The target, transcription antitermination factor NusB from Peptostreptococcaceae: MDAREVGFKVLCDIEKNDNYSNIAINKHFKNLEISDMDRGLATELIYGVIENKYYLDYIINKLSKIKVKKMSTYVTIFLRMGTYQILFLASISDYAAVNETVKLSKK

The starting design, a minibinder of 78 residues: NIDEFLEYADIFKRAVNGEPFTEEDKEKIKSNPSIFFAAAAIYLLLGYAMSNADDDDDDEIEEAAEEVIEEGEEVLAE

Backbone model:
């Protein structure tokens, strides 16, 4: 399980179950074997999306025909994570961000 | 900043709707190509996300976005 996959599951948990981020992170990282680098990236994605949620939603709403409030939790988290990576982690190539997001959609 | 991003996103949205790049649009793309392709990447992301929502229009959005990306790459190659 890679960093983006872990981050997606944690963010879905927070959104669906109204959990605090530290509780959701501890739950999903328990018994999970990932590298220190992948753990760091997952943490960055989780907190980055949480801290910038309204900013990310604003951008998504500006570009989408369908408003975030009408989207499913799966789609909402998918778009927030992808948008965050593209705009805030641009040192990672834009193509890598799109490819990793497409991999998430296939799961 | 977000206002600058939205200017580039507007260029991309107009092109997706069939409006050709103006000379001003081309100058902006050459000035900050990474911002233009960031907007393109977000449009592609929207297309993939909406295909999971069973919206038939998503395939047209992805196809148009890919064409606009190619046009932007041609501007940079000039």
């Amino acid at each position: 399980m890679d960093a983006r996959e872990v981050g997606f599951k944690v963010l879905c948990d927070i959104e669906k179950n109204d959990n605090y981020s530290n509780i959701a992170i501890n739950k999903h990282f328990k018994n999970l074997e990932i590298s220190d680098m992948d753990r760091g990236l997952a943490t960055e994605l989780i907190y980055g999306v949480i801290e910038n949620k309204y900013y990310l939603d604003y951008i998504i709403n500006k570009l989408s025909k369908i408003k975030v409030k009408k989207m499913s939790t799966y789609v909402t988290i998918f778009l927030r994570m992808g948008t965050y990576q593209i705009l805030f982690l641009a040192s990672i190539s834009d193509y890598a961000a799109v490819n990793e997001t497409v991999k998430l959609s296939k799961k | 900043n977000i206002d600058e991003f939205l200017e580039y996103a507007d260029i991309f949205k107009r092109a997706v709707n069939g409006e050709p790049f103006t000379e001003e649009d081309k100058e902006k793309i050459k000035s900050n190509p990474s911002i233009f392709f960031a907007a393109a990447a977000i449009y592609l992301l929207l297309g993939y996300a909406m295909s999971n929502a069973d919206d038939d229009d998503d395939d047209e959005i992805e196809e148009a976005a890919e064409e606009v990306i190619e046009e932007g790459e041609e501007v940079l190659a000039e």

The site was a largely helical, hydrophobic surface that included target I59, L63, F78, L79, I86 and L87, along with the more polar Y58, K62 and D94. The binder met it with helix 1, which lay against the target stretch from Y55 to L63, and with helix 3, which contributed binder A41, I42, L45, L46, Y48, A49 and M50. All structures and effects on binding described here came from calculation rather than measurement. Each trial mutated the best binder so far, called the reference, and was compared with it.

The first trial, S34→K, left predicted affinity about the same. This serine on helix 3 had only grazed target D94, and the lysine found no lasting partner. An opposite charge nearby was not enough to produce a salt bridge, and the starting design remained the reference.

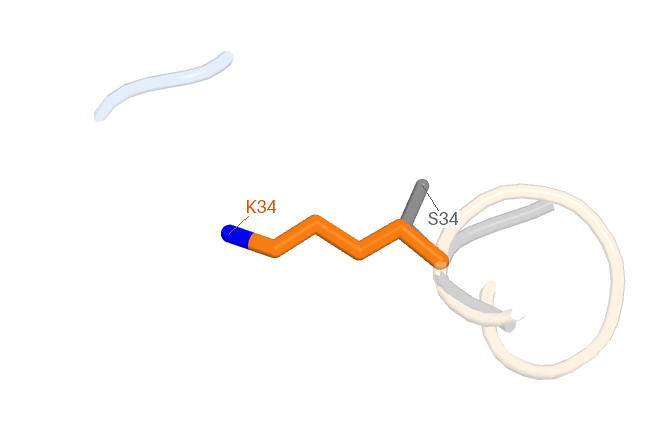
S34→K, with the old side chain gray and the new one orange; target residues, blue in close-ups, are too distant to appear here. Only one of the repeated predictions is pictured each time, with dashes for its possible hydrogen bonds; the text goes by what most predictions agree on, which may be fewer bonds.

L6→F, on helix 1, made little difference to the calculation and was not kept. Leucine rested against target Y58 and K62, and phenylalanine reached I59 and L63 as well. Touching more of the target did not in itself improve the prediction.

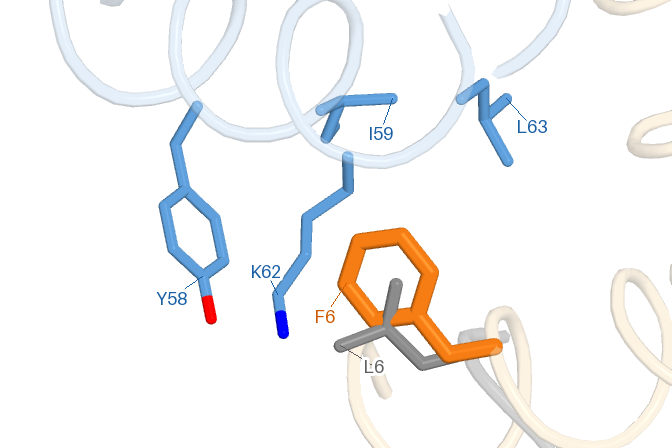
L6→F beside target Y58, I59, K62 and L63.

With L46→I/A49→L, predicted affinity rose. Isoleucine kept the old contacts with target L63, S64 and L79 and added I60, while leucine at 49 retained target F78 and L79 and extended to V102. Binder L45 and Y48 both gained target V98, although L45 lost F78. Fuller coverage of this hydrophobic surface probably helped, but neither mutation could be credited alone. Both entered the reference.

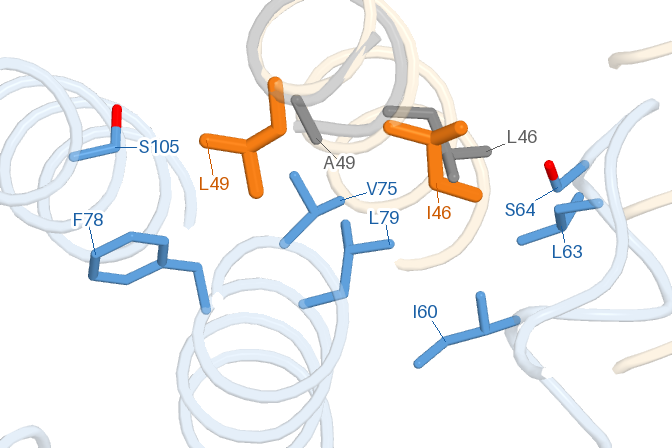
L46→I/A49→L among target I60, L63, S64, F78 and L79.

I46→F was predicted to bind worse. The ring met the same target residues as isoleucine, namely I60, L63, S64 and L79, so the list of partners did not explain the loss. A broad aromatic side chain may simply have fitted the space less comfortably.

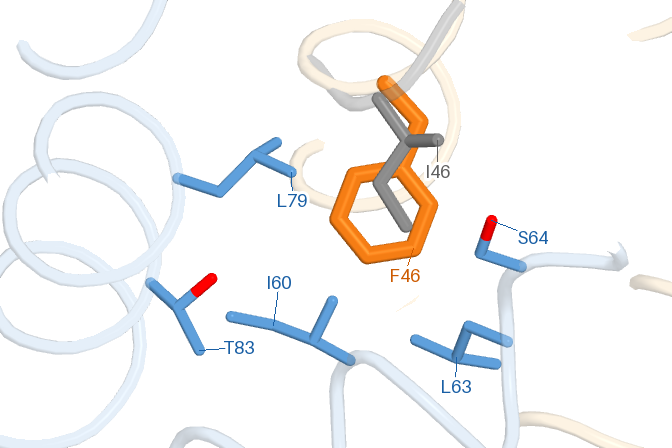
I46→F with target I60, L63, S64, L79 and T83.

The pair A41→G/I46→F was strongly disfavored by the calculation. Phenylalanine again kept the partners of position 46, but glycine only brushed target I86 and V98, where alanine had sat against I86 and D94. The loss exceeded that of I46→F alone, suggesting that the alanine methyl mattered, either for contact or because alanine supports a helix better than glycine.

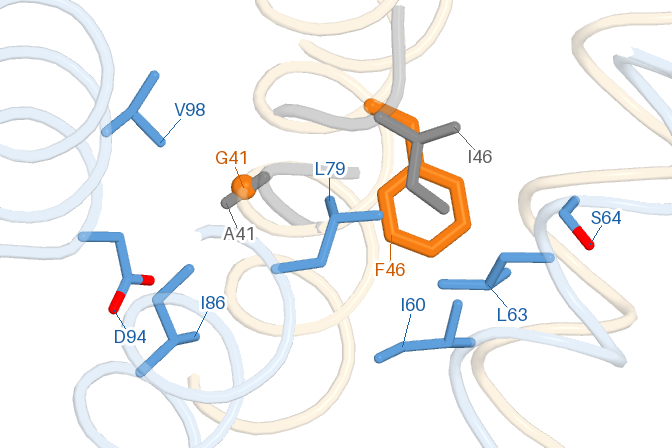
A41→G/I46→F with target I60, L63, L79, I86, D94 and V98.

Predicted affinity fell steeply with A38→Y/L45→S. Binder A38 had been at the fringe of target I86, L87 and D94, whereas binder L45 had nestled against target L79, G82, V98 and T101. The mutant could not be placed reliably on the target, so its contacts were unknown. Putting a small polar serine at a hydrophobic position was a plausible cause, though the tyrosine may also have interfered.

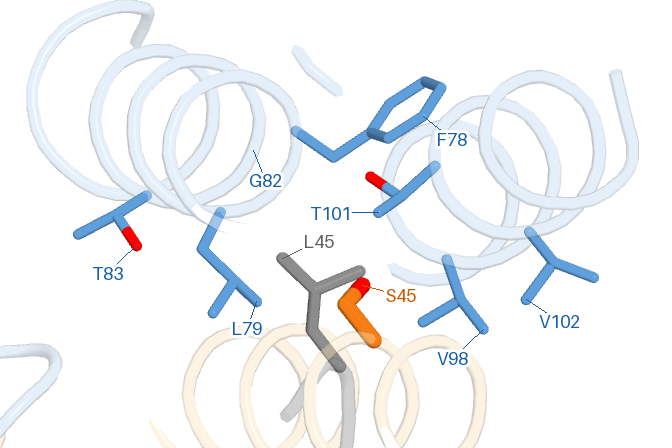
L45→S and the surrounding target residues, including L79, G82, V98 and T101.

L6→D was computed to be favorable and was carried forward. In the reference, the leucine touched only target K62. Aspartate kept that contact, lay against target Y58 and formed a hydrogen bond with it. Nearby, binder A9 met target K62 and binder D10 formed a salt bridge with that lysine, while binder F5 lost target L87. An acidic group likely suited this polar patch, where tyrosine can donate a hydrogen bond and lysine supplies positive charge.

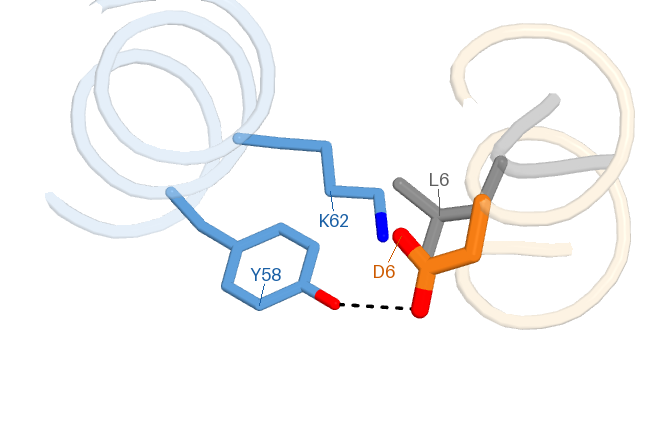
L6→D next to target Y58 and K62.

The calculation disfavored L49→W. Tryptophan held on to target F78 and L79 but gave up the leucine's contact with V102, and binder Y48 lost target V98. The indole was perhaps too bulky to settle where leucine had, so a larger side chain ended up with fewer partners.

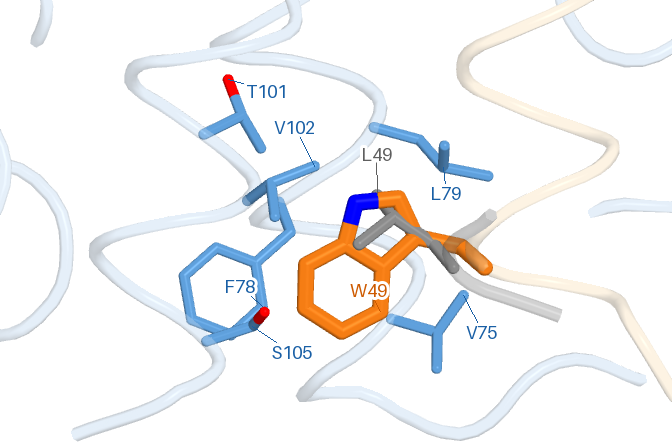
L49→W near target V75, F78, L79 and V102.

L45→Y was predicted to bind far worse. Tyrosine preserved the contacts with target L79, G82, V98 and T101, added F78, and made hydrogen bonds to the backbone of F78 and G82. Those contacts did not account for the outcome. One possibility was that wedging a large, polar-tipped ring into this space cost more than the new bonds returned.

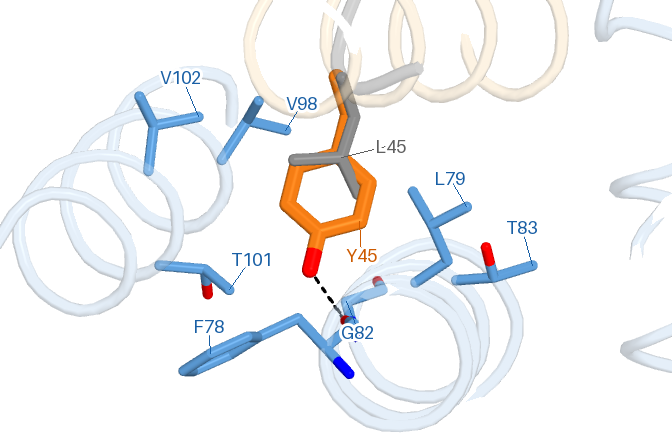
L45→Y amid target F78, L79, G82, V98 and T101.

D6→Y/A41→Q lowered predicted affinity. Tyrosine stayed against target Y58 and K62, with its hydrogen bond now going to the backbone of Y58. Glutamine kept target I86, exchanged D94 for Y95 and V98, and bonded to the backbone of Y95. The lost negative charge at 6 or the added bulk at 41 could have been responsible; the trial did not separate them.

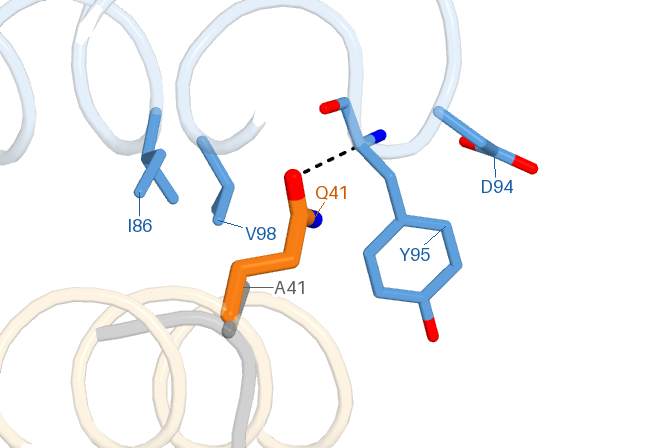
A41→Q with target I86, D94, Y95 and V98.

A39→E/A41→N was computed to be unfavorable. Position 39 made only glancing contact with target L63 before and after. Asparagine at 41 stayed against target D94 and reached V98, but lost I86. A polar amide may have been a poor substitute for a methyl beside that isoleucine, although a cost from the glutamate could not be excluded.

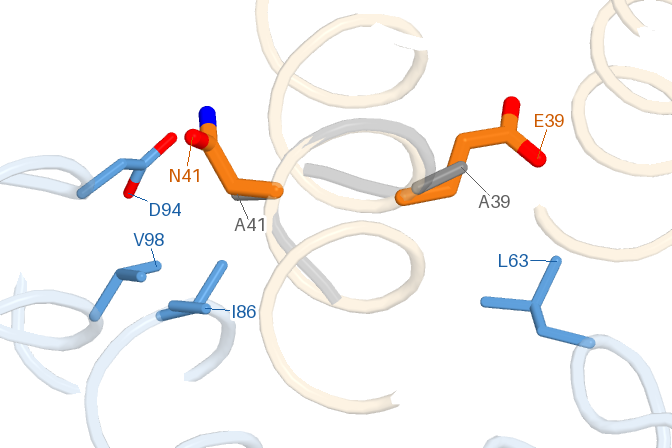
A39→E/A41→N alongside target L63, I86, D94 and V98.

L45→P brought a large fall in predicted affinity. Of the leucine's target partners, proline retained only T101. Its neighbors shifted too: binder A41 traded target D94 for V98, binder L44 picked up target V102, and binder Y48 left target V98 and V102 for S105. Proline lacks both leucine's reach and the backbone hydrogen that a helix relies on, so it probably distorted helix 3 as well as leaving a gap.

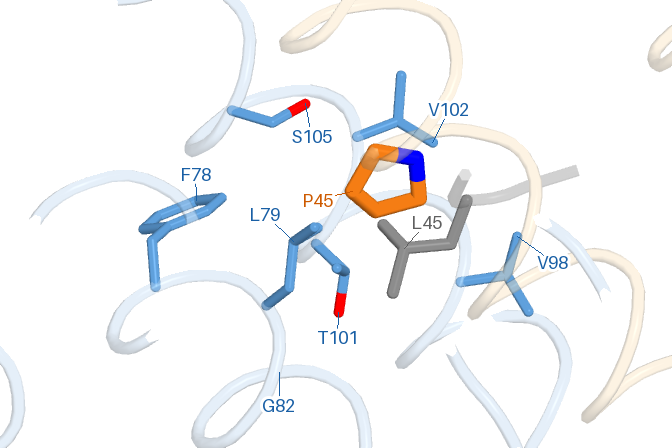
L45→P facing target L79, G82, V98, T101, V102 and S105.

M50→F was computed to be roughly neutral, and methionine stayed. Both side chains lay against target I66 and M71. The ring also reached target V75, but binder I46 lost target I60, and the two changes may have offset each other.

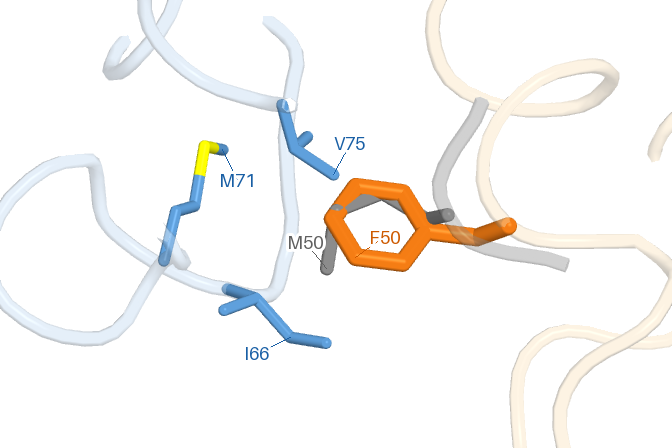
M50→F beside target I66, M71 and V75.

The calculation heavily disfavored I42→W. Isoleucine had fitted among target I59, L63, T83, I86 and L87; tryptophan lost L87, gained I60 and formed a hydrogen bond to T83. Binder F5 moved from target L63 to L87, binder A9 and I46 lost target K62 and I60 respectively, and binder A41 and L44 met target Y95. Changes across both helices suggested that the large ring had pushed the binder out of its seat.

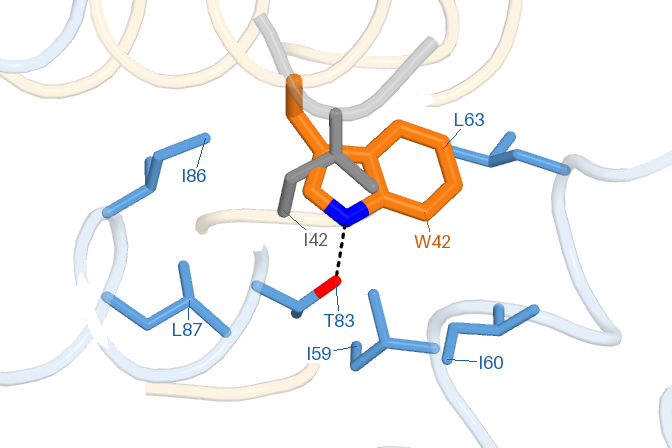
I42→W among target I59, I60, L63, T83, I86 and L87.

With K13→R/I46→M, the design was predicted to bind worse. Lysine had donated a hydrogen bond to the backbone of target K62 and leaned on L63, whereas arginine hardly engaged either. Methionine kept all the partners of isoleucine. Elsewhere, binder L49 lost target V102 and binder F5 regained target L87. The missing hydrogen bond and the greater flexibility of methionine were both possible causes.

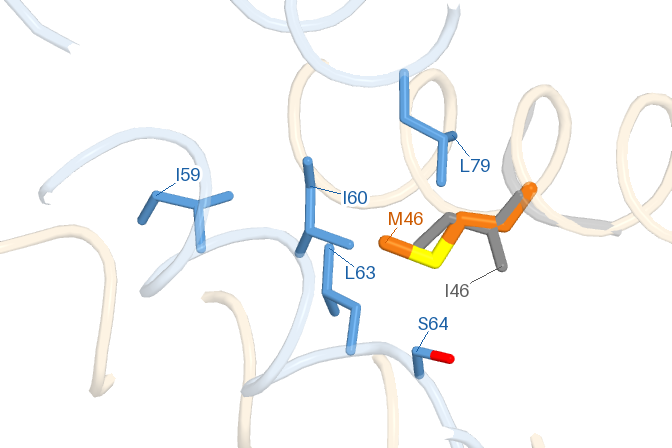
I46→M with target I59, I60, L63, S64 and L79.

L49→P was computed to be highly unfavorable. Proline touched target V75 and F78 but no longer L79 or V102, while binder L45 recovered target F78. The likely penalty combined lost hydrophobic coverage with strain in helix 3.

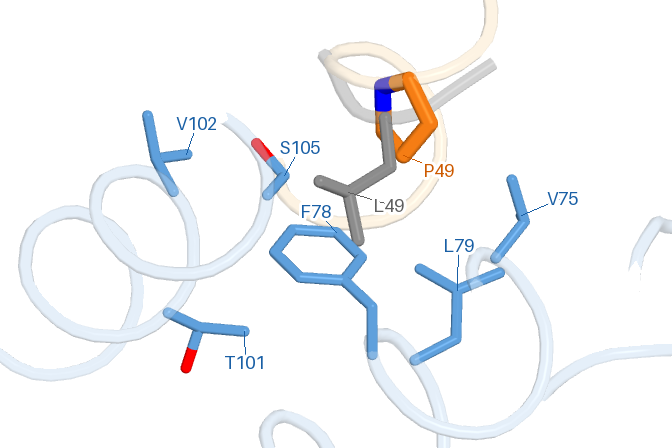
L49→P near target V75, F78, L79 and V102.

Y43→F was predicted to bind better and joined the reference. Tyrosine had only skimmed target L63, and phenylalanine settled against it. The two differ by just a hydroxyl, whose removal probably let the ring approach the leucine without burying a polar group.

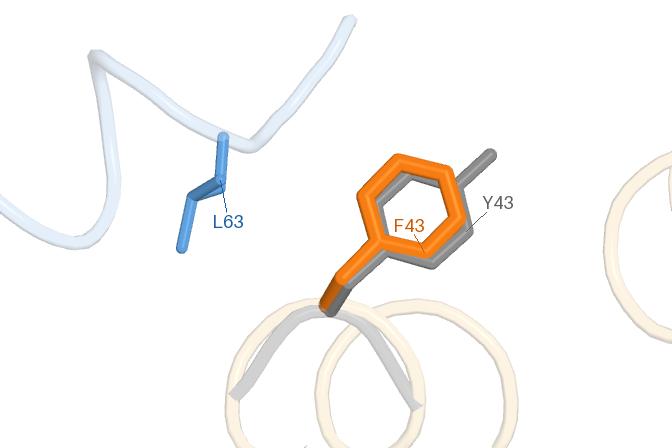
Y43→F next to target L63.

Predicted affinity hardly moved with A38→K, which was not retained. Where alanine had been marginal to target I86, L87 and D94, lysine lay along I86, bonded to its backbone and made a salt bridge with D94. Binder A41 lost its own contact with target D94. Polar groups must shed water to pair up, which may have cancelled the benefit.

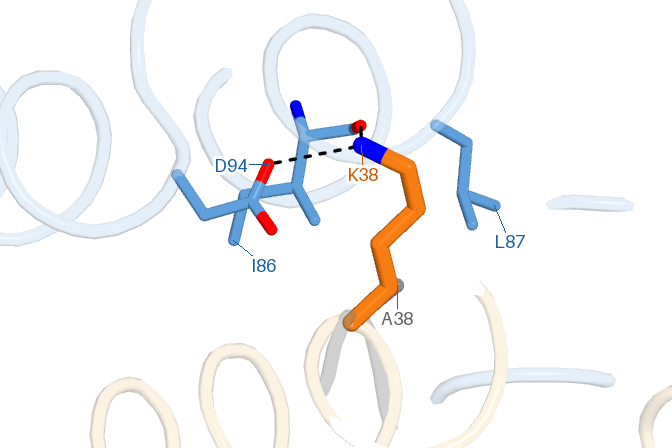
A38→K with target I86, L87 and D94.

G47→I/Y48→S was neither favored nor disfavored, leaving the reference in place. Position 47 had no persistent target contact with either residue. Tyrosine at 48 had covered target V98 and V102, while serine scarcely reached V102. The ring therefore seemed dispensable, unless replacing a helical glycine had compensated for its loss.

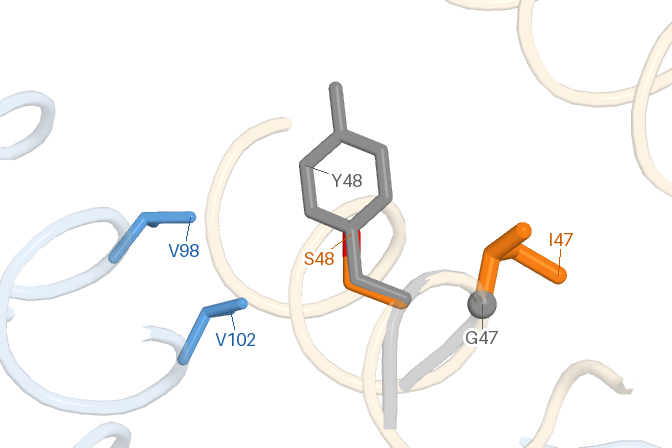
G47→I/Y48→S beside target V98 and V102.

The best design overall carried L6→D/Y43→F/L46→I/A49→L. It was predicted to bind far better than the starting design, and its interface was modelled with confidence.

Its sequence: NIDEFDEYADIFKRAVNGEPFTEEDKEKIKSNPSIFFAAAAIFLLIGYLMSNADDDDDDEIEEAAEEVIEEGEEVLAE

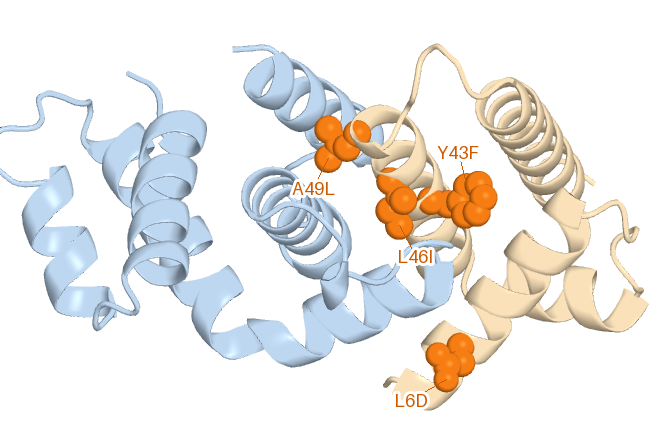
The whole final complex, with the target pale blue, the binder pale orange and the side chains that differ from the start as orange spheres.

Against this target, the predictions favored a hydrophobic face on binder helix 3 built from medium-sized aliphatic side chains. Binder I42 sat among target I59, L63, T83, I86 and L87, and binder L45 lay over target L79, G82, V98 and T101. Binder I46 and L49, favored as a pair, extended that face to target I60 and V102. Beside them, the calculation preferred phenylalanine to tyrosine at binder position 43, against target L63. Alanine remained the safest choice at 41, although its replacements were tested only alongside other mutations.

On helix 1, the predictions favored polar partners for target Y58 and K62. The best arrangement had binder D6 hydrogen-bonded to the tyrosine, binder D10 paired with the lysine's charge, and binder K13 bonded to its backbone, with binder I2 and F5 supplying hydrophobic contact alongside.

The changes to avoid, by these calculations, were aromatic bulk at binder positions 42, 45, 46 and 49, and proline at 45 or 49. Lysine at 34 or 38 and phenylalanine at 6 or 50 offered no clear predicted gain. Side chains that matched the size and polarity of their patch of NusB fared better than those that merely added contacts.